# An antibody Fv against a Rhizobium GntR regulator, swap by swap

The target is a DNA-binding transcriptional regulator of the GntR family from Rhizobium, and the sequence used here may be one domain of it. The site spans a helical face and the strands and loops beside it, mixing aromatic, aliphatic and charged side chains.

Target sequence: MRTHLEVVHALSDLLRRLRLRPPSQIRFRTIANTPTTVKFSRHELLNALYALEYEGVIALHNDHSFSVLKPSSAI

Starting antibody, heavy and light variable domains: VH: QVQLQQPGADLVRPGVSVKLSCKASGYDFTDFNMNWVKQRPGQGLEWIGMIDPGTGTTRLSQKFKDKATLTVDKSSSTAYMQLSSPTSEDSAVYYCARSPSRLQIFQYWGQGTLVTVSA VL: DIVLTQSPASLTVSLGQRATISCRASKSVEYWEGDRLEWYQQKPGQPPKLLIYRASFLASGIPARFSGSGSRTDFTLTINPVEADDVATYYCQQSKEFPPTFGGGTKLEIK

Structure prediction before any mutation:
């Protein structure tokens, strides 16, 4: 059983490795279908995204995409 | 540590505009929005509006669009709210509160400034 | 604007008992399969303190005796067991759409 914190860390590591320039927009399905994340449930990933949104790392959009608001060095 | 510092009280004469301050520390001032919330004595909480300190862009609730003006001074990491033409209805505690840019969740609050509009 | 209706307006409980506070939204606060509803505690002379975000997630440093549940329009804050430090007014708040709005508050007292 995975903890919420483990999922948040895995997602943060993924976003950091993408080396995106803020604000870069990513679709949810892009980050859900990687070797790192495919093992997590949709619910686990959404809750991790909510945690990152709360921390100001991302902003969620109505079209099932989100923007990364911090440079990879700050994630 | 994130801190939002507000003066404790301000006594205001009717019709004389007042400018409330909220000094932020412990974070990058331009990374988060600053919000203002009104609470009349013994009453609930009412969102006034917010400002993006990076761009100066504001958003006000419809009720306060002609009452409140929000500004920032980036060099001092201070947010301001000016109340125009104060009346007794404006007597309240005014809080500043920080939120993420796209999410109005208020984890960090100032201690509030009690504004009293004298008769 | 989304109207949040809290009930009861006040309640009195004994130490060690369960307190239950309700918040009903005039329209769904669901966004991205989660609910954008927050709970705050406010003691006299203090600013509100965030307890719960997104209906059920404990804010940093909040003890596990606070919990949130519900979905879409109907939400509950539960305090179990109630301790003396919990005497306060509790507010729900929606973060789904502008303007963010607050419930009318529920005062909790210990008998």
């Amino acid at each position: 059983m995975r903890t919420h914190l483990e999922v948040v860390h895995a997602l943060s590591d993924l976003l950091r490795r993408l080396r995106l320039r803020p604000p870069s927009q990513i679709r949810f399905r892009t980050i859900a279908n990687t070797p790192t994340t495919v093992k997590f449930s949709r619910h686990e990933l959404l809750n991790a995204l909510y945690a990152l949104e709360y921390e100001g790392v991302i902003a969620l959009h109505n079209d099932h995409s989100f923007s990364v608001l911090k440079p990879s060095s700050a994630i | 540590q994130v801190q939002l510092q507000q003066p404790g009280a301000d006594l205001v004469r009717p019709g004389v505009s007042v400018k409330l301050s909220c000094k932020a520390s412990g974070y990058d001032f331009t990374d988060f929005n600053m919000n203002w919330v009104k609470q009349r004595p013994g009453q609930g909480l009412e969102w006034i509006g917010m400002i993006d300190p990076g761009t100066g862009t504001t958003r006000l609730s419809q009720k306060f669009k002609d009452k409140a003006t929000l500004t920032v001074d980036k060099s001092s990491s201070t947010a301001y709210m000016q109340l125009s033409s104060p009346t007794s209805e404006d007597s309240a505690v005014y809080y500043c509160a920080r939120s993420p840019s796209r999410l109005q969740i208020f984890q960090y609050w100032g201690q509030g400034t009690l504004v009293t509009v004298s008769a | 604007d989304i109207v949040l209706t809290q009930s009861p307006a006040s309640l009195t409980v004994s130490l060690g008992q369960r307190a239950t506070i309700s918040c009903r939204a005039s329209k769904s606060v669901e966004y991205w399969e989660g609910d954008r509803l927050e709970w705050y505690q406010q003691k006299p002379g203090q600013p509100p303190k965030l307890l719960i975000y997104r209906a059920s997630f404990l804010a940093s440093g909040i003890p596990a005796r606070f919990s949130g549940s519900g979905s879409r329009t109907d939400f509950t804050l539960t305090i179990n067991p109630v301790e003396a430090d919990d005497v306060a007014t509790y507010y729900c708040q929606q973060s789904k759409e502008f303007p963010p709005t607050f419930g009318g508050g529920t005062k909790l007292e210990i008998k």

All structures and outcomes here are computed predictions, and none has been checked by experiment. Antibody residues carry H: for the heavy chain or L: for the light chain, while target residues have no prefix. Numbering runs sequentially along each chain and follows no antibody scheme.

In the starting design, CDR-L1 sets L:W32 against target residues including F28, L46 and L60. L:R36 and L:R54 form salt bridges with E53, while CDR-H3 and the light framework gather around Y54.

## CDR-H3 and CDR-L1 around E53

What happens when H:L103Q puts an amide in place of a leucine in CDR-H3? Predicted affinity decreases, so the starting design stays. The leucine rests against E53, whereas the glutamine variant cannot be placed reliably on the target. Although glutamate ends in a charge, its stem is hydrocarbon and may prefer a nonpolar neighbor.

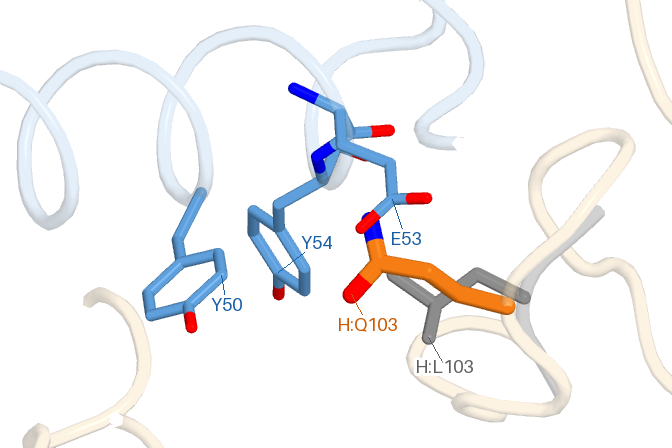
H:L103Q is shown near Y50, E53 and Y54, with the old side chain in gray, the new one in orange and target residues in blue. Dashes in these pictures mark polar contacts in a single prediction; the description keeps to bonds found in a majority of the models.

How about a ring at that position, H:L103Y, together with L:Y31R? This design is a poorer predicted binder and is set aside. It alters the packing on E53 and removes a tyrosine that hydrogen-bonds to N62 and to the backbone of L60 and N62. No dependable model of the complex emerges, and either swap could be responsible.

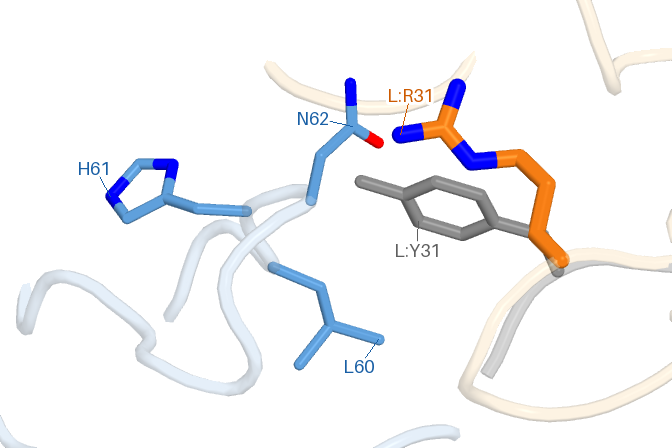
L:Y31R is shown beside L60, H61 and N62, with the variant laid onto the earlier design's pose.

Does it matter which positive residue faces E53, as in L:R36K? Predicted affinity increases greatly, making this the best design so far. Lysine keeps the salt bridge that arginine made with E53, and elsewhere H:R102 loses its hydrogen bond to H61. These contacts do not explain the gain, though lysine's compact charged tip may fit the space better than arginine's broad one.

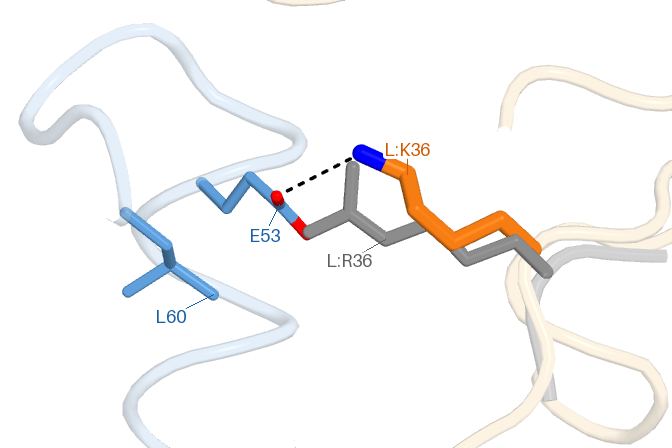
L:R36K is shown with target residues E53 and L60.

## The flanks of the CDR-L1 tryptophan

With L:K36 carried forward, what do the methionines of L:E33M and L:A59M do? The result is expected to be a much weaker binder, and both swaps are dropped. L:E33 forms a salt bridge with R42 and lies against L46, while L:A59 only grazes Y54. The variant has no trustworthy placement. Losing the charge pair is a plausible cause, but added bulk at L:59 could matter too.

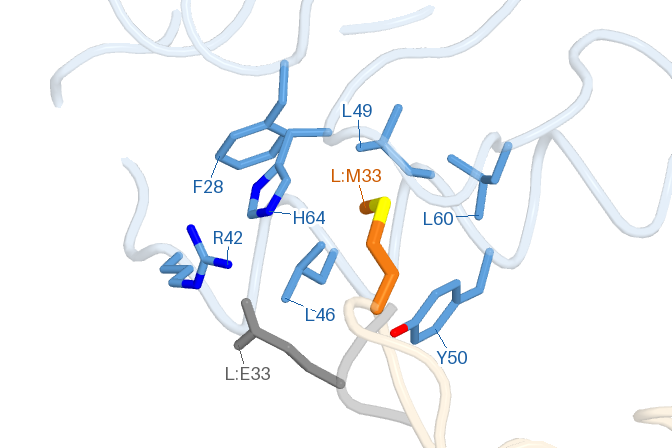
L:E33M is shown among target residues including R42, L46 and Y50.

What if the acid is shortened by L:E33D while L:Y31F removes a hydroxyl? Predicted affinity decreases, and neither swap is kept. Aspartate still pairs with R42 and contacts L46, and its backbone gains a hydrogen bond to Y50. Phenylalanine lies against L60, H61 and N62 but gives up the tyrosine's hydrogen bonds. That suggests the hydroxyl is useful, although its loss cannot be separated from the shortening of the acid.

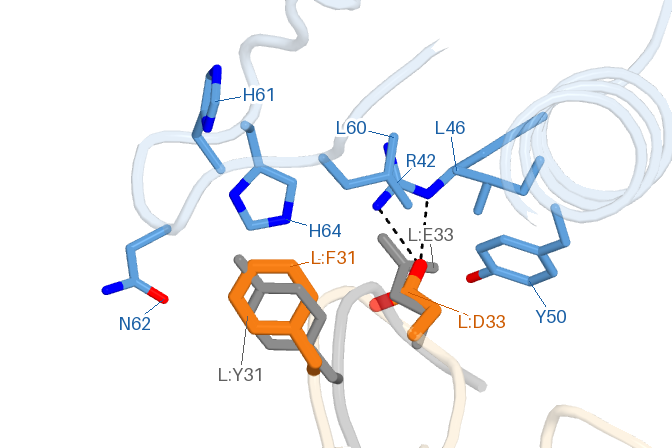
L:Y31F and L:E33D are shown with target residues including R42, L46, Y50, L60 and N62.

## From Y54 toward the neighboring strand

On the heavy chain, how does H:F32Y fare in company with H:I105V? The pair gives a better predicted binder, which becomes the best design so far. H:F32 has no steady contact with the target, but tyrosine hydrogen-bonds to K70 and the backbone of E55. Valine also settles against Y54, which the isoleucine only brushes in the preceding best. A hydroxyl finding polar partners is an appealing explanation, yet either swap may contribute.

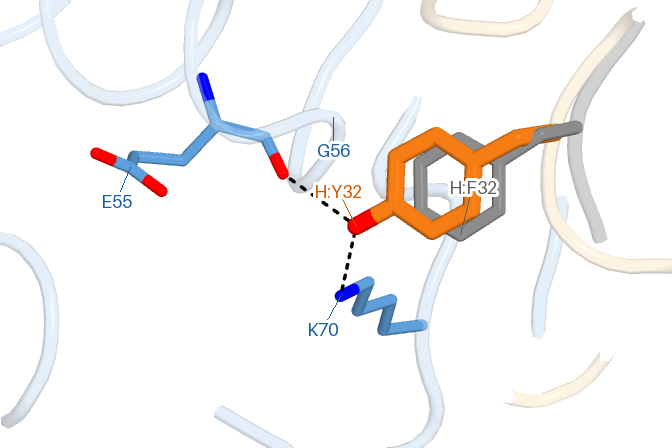
H:F32Y is shown beside E55, G56 and K70.

What follows from adding a ring with H:R102Y and removing one with L:Y53I? Predicted affinity decreases sharply, and the pair is discarded. Beforehand, H:R102 leans on A59 and the framework residue L:Y53 on Y54. Afterward, the antibody's position is uncertain. A branched isoleucine may be a poor substitute for a flat ring against Y54, or tyrosine may not suit the arginine's place.

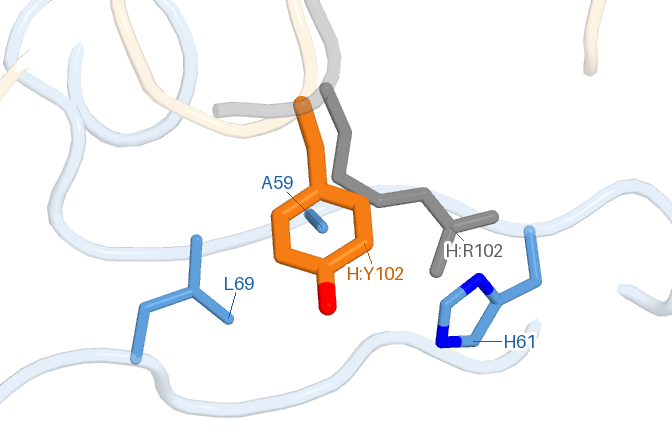
H:R102Y is shown near A59, H61 and L69.

How does a more hydrophobic CDR-H3 behave, with H:S101M and H:Q107L? It makes a far poorer predicted binder and goes no further. The serine just reaches L69, and the glutamine gives Y54 a hydrogen bond that leucine's side chain cannot supply. Without a reliable structure for the variant, the lost bond, the leucine itself and the larger methionine all remain possible causes.

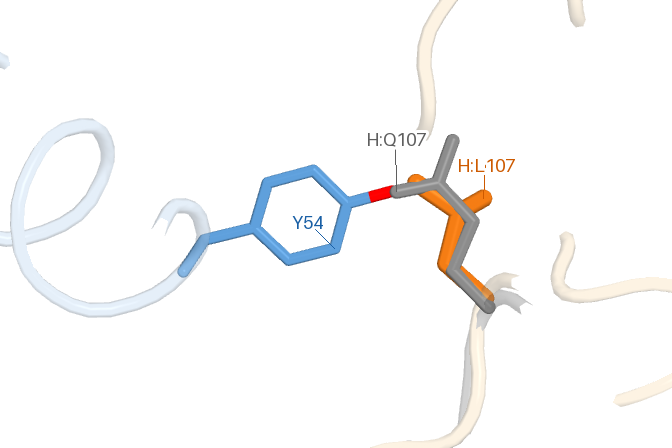
H:Q107L is shown next to Y54.

And if that glutamine alone changes, through H:Q107K? Predicted affinity stays about the same, and glutamine is retained. The hydrogen bond to Y54 disappears, leaving lysine in only glancing contact. The bond therefore seems dispensable, at least with a long polar replacement, and its loss alone is unlikely to explain the previous result.

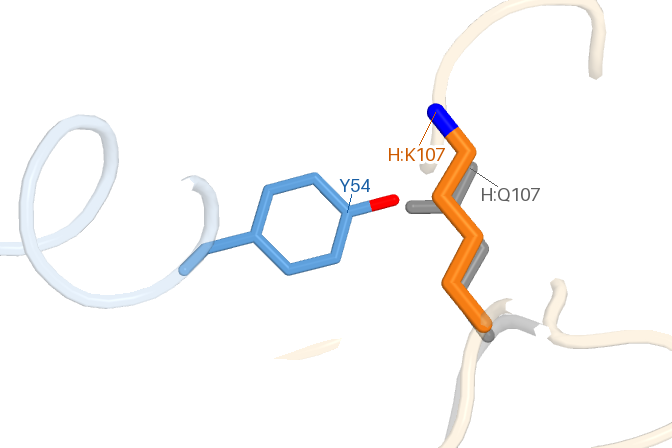
H:Q107K is shown with target residue Y54.

## Along the helical face

What comes of pairing H:L103F with L:Y53S? This design is expected to be a much weaker binder, so the best design so far stands. A rigid ring replaces the leucine against E53, and a small serine replaces the tyrosine against Y54. No convincing bound arrangement is found. Crowding at H:103 and lost packing at L:53 are both reasonable inferences, and the pair cannot distinguish them.

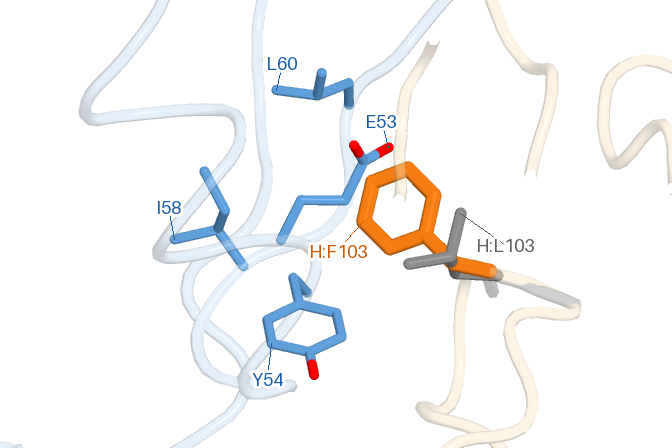
H:L103F is shown near E53, Y54, I58 and L60, with the variant superimposed on the earlier design's pose.

How does the same position respond to a flexible nonpolar chain, H:L103M? Predicted affinity is essentially unchanged, and leucine stays. Methionine rests on E53 as leucine does, and L:Y53 picks up a contact with A51. Glutamine is similar in length to methionine but fares worse, which suggests that nonpolar character matters here.

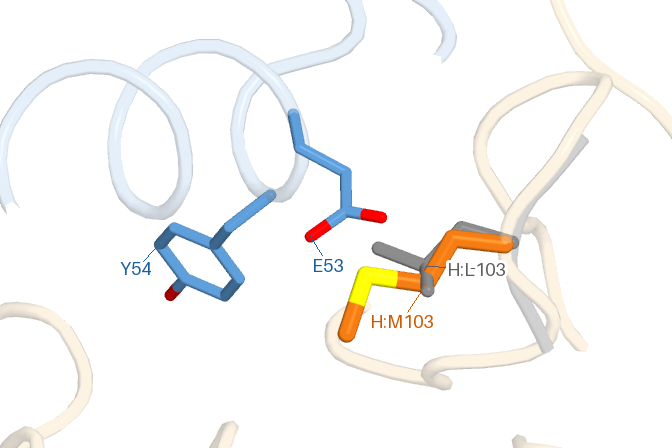
H:L103M is shown beside E53 and Y54.

What happens when a CDR-L1 glycine acquires a side chain, in L:G34F? There is a large decrease in predicted affinity, and glycine is kept. L:G34 hydrogen-bonds to Y50 through its backbone, while the variant yields no credible complex. Phenylalanine could in principle make the same bond, so the trouble probably lies in the ring's bulk or in a loop shape that favors glycine.

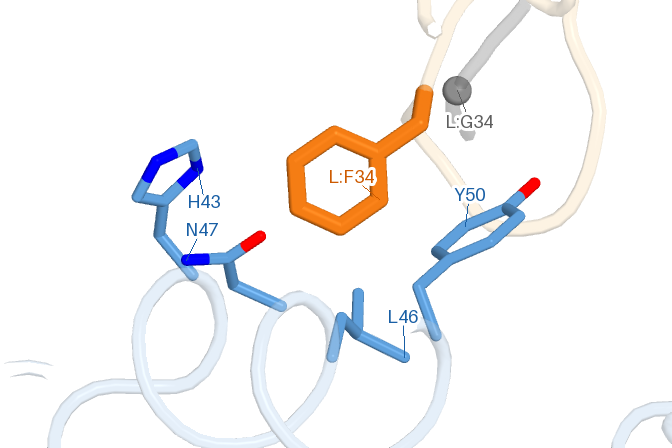
L:G34F is shown with H43, L46, N47 and Y50.

## CDR-L2 and CDR-H3 near the helix end

What does L:S60N do at the edge of the interface? It gives a comparable predicted binder, and serine remains. Serine skims Y54, and asparagine skims both Y54 and E55. Neither engages firmly, which may be why exchanging these small polar residues makes so little difference.

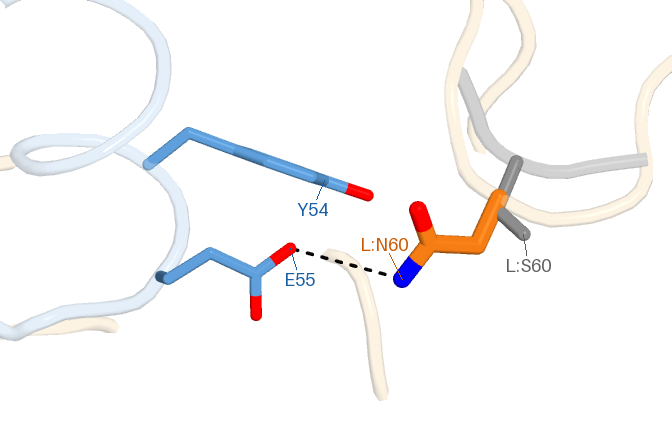
L:S60N is shown near Y54 and E55.

What is the effect of trading a long, charged side chain for a branched, nonpolar one with H:R102I? The design is expected to be a weaker binder and is not adopted. Both residues lie against A59, so the contacts offer no explanation. Arginine's reach or charge may help, a reading that also fits the earlier design containing H:R102Y.

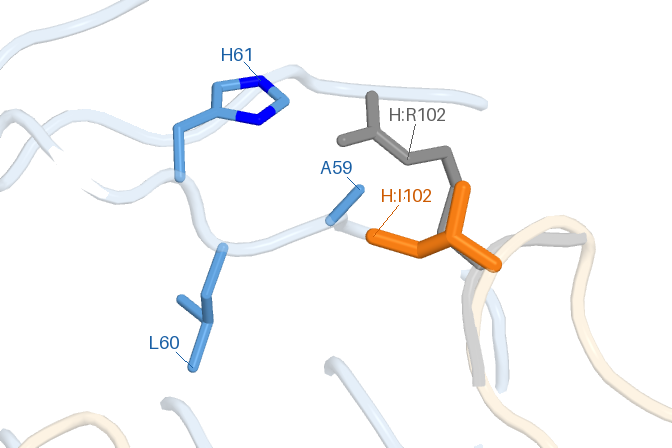
H:R102I is shown beside A59, L60 and H61.

What if H:L103A trims one side chain while H:V105I restores another to its starting size? Predicted affinity increases, and both swaps are kept. Alanine still contacts E53, and isoleucine sits against Y54. Elsewhere, L:Y53 gains packing with Y50 and A51, and L:A59 with Y54. A smaller residue at H:103 may let the light chain settle closer to the helix, but neither swap is tested alone.

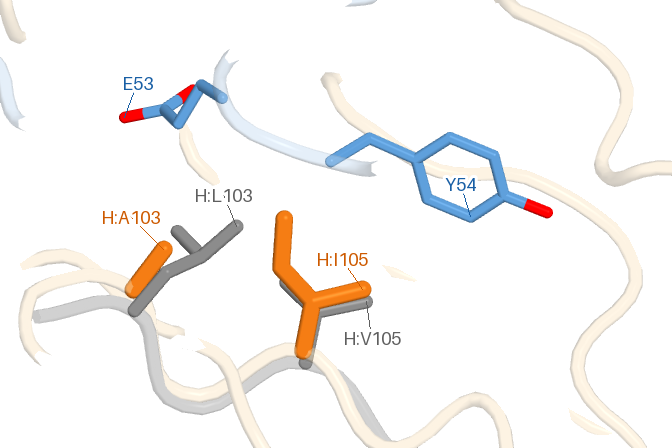
H:L103A and H:V105I are shown with E53 and Y54.

## The whole interface

That last design is the best overall and a far better predicted binder than the start, with a confidently modelled interface. It carries L:R36K, H:F32Y and H:L103A, with H:105 back at its original isoleucine.

Final sequence: VH: QVQLQQPGADLVRPGVSVKLSCKASGYDFTDYNMNWVKQRPGQGLEWIGMIDPGTGTTRLSQKFKDKATLTVDKSSSTAYMQLSSPTSEDSAVYYCARSPSRAQIFQYWGQGTLVTVSA VL: DIVLTQSPASLTVSLGQRATISCRASKSVEYWEGDKLEWYQQKPGQPPKLLIYRASFLASGIPARFSGSGSRTDFTLTINPVEADDVATYYCQQSKEFPPTFGGGTKLEIK

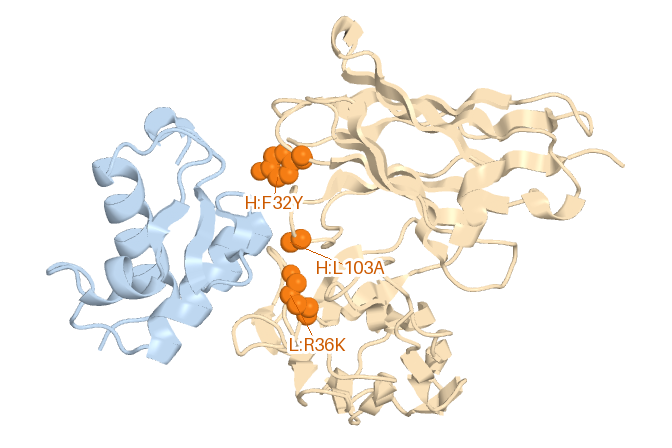
The whole final complex is shown with the target in pale blue, the antibody in pale orange and side chains that differ from the start as orange spheres.

So what does this target want from a binder? In CDR-L1, the predictions favor lysine over arginine at L:36, opposite E53, which is the one gain traced to a single swap. They also favor glycine at L:34 and, on the evidence of paired swaps, a hydrogen-bonding tyrosine at L:31 and glutamate at L:33 facing R42. L:W32 packs broadly against the target, and L:R54 in CDR-L2 also pairs with E53, although neither is varied.

Around Y50 and Y54, the favored designs keep aromatic L:Y53 and an aliphatic residue at H:105. They also have arginine at H:102, a small or flexible nonpolar residue at H:103, and tyrosine at H:32 reaching E55 and K70. H:107 and L:60 tolerate the polar alternatives tried.

The predictions argue against a bulky ring at L:34, glutamine at H:103 and isoleucine at H:102. With less certainty, because the swaps come in pairs, they also discourage rings at H:103, replacing L:Y53, neutralizing L:E33, and making H:101 and H:107 hydrophobic together.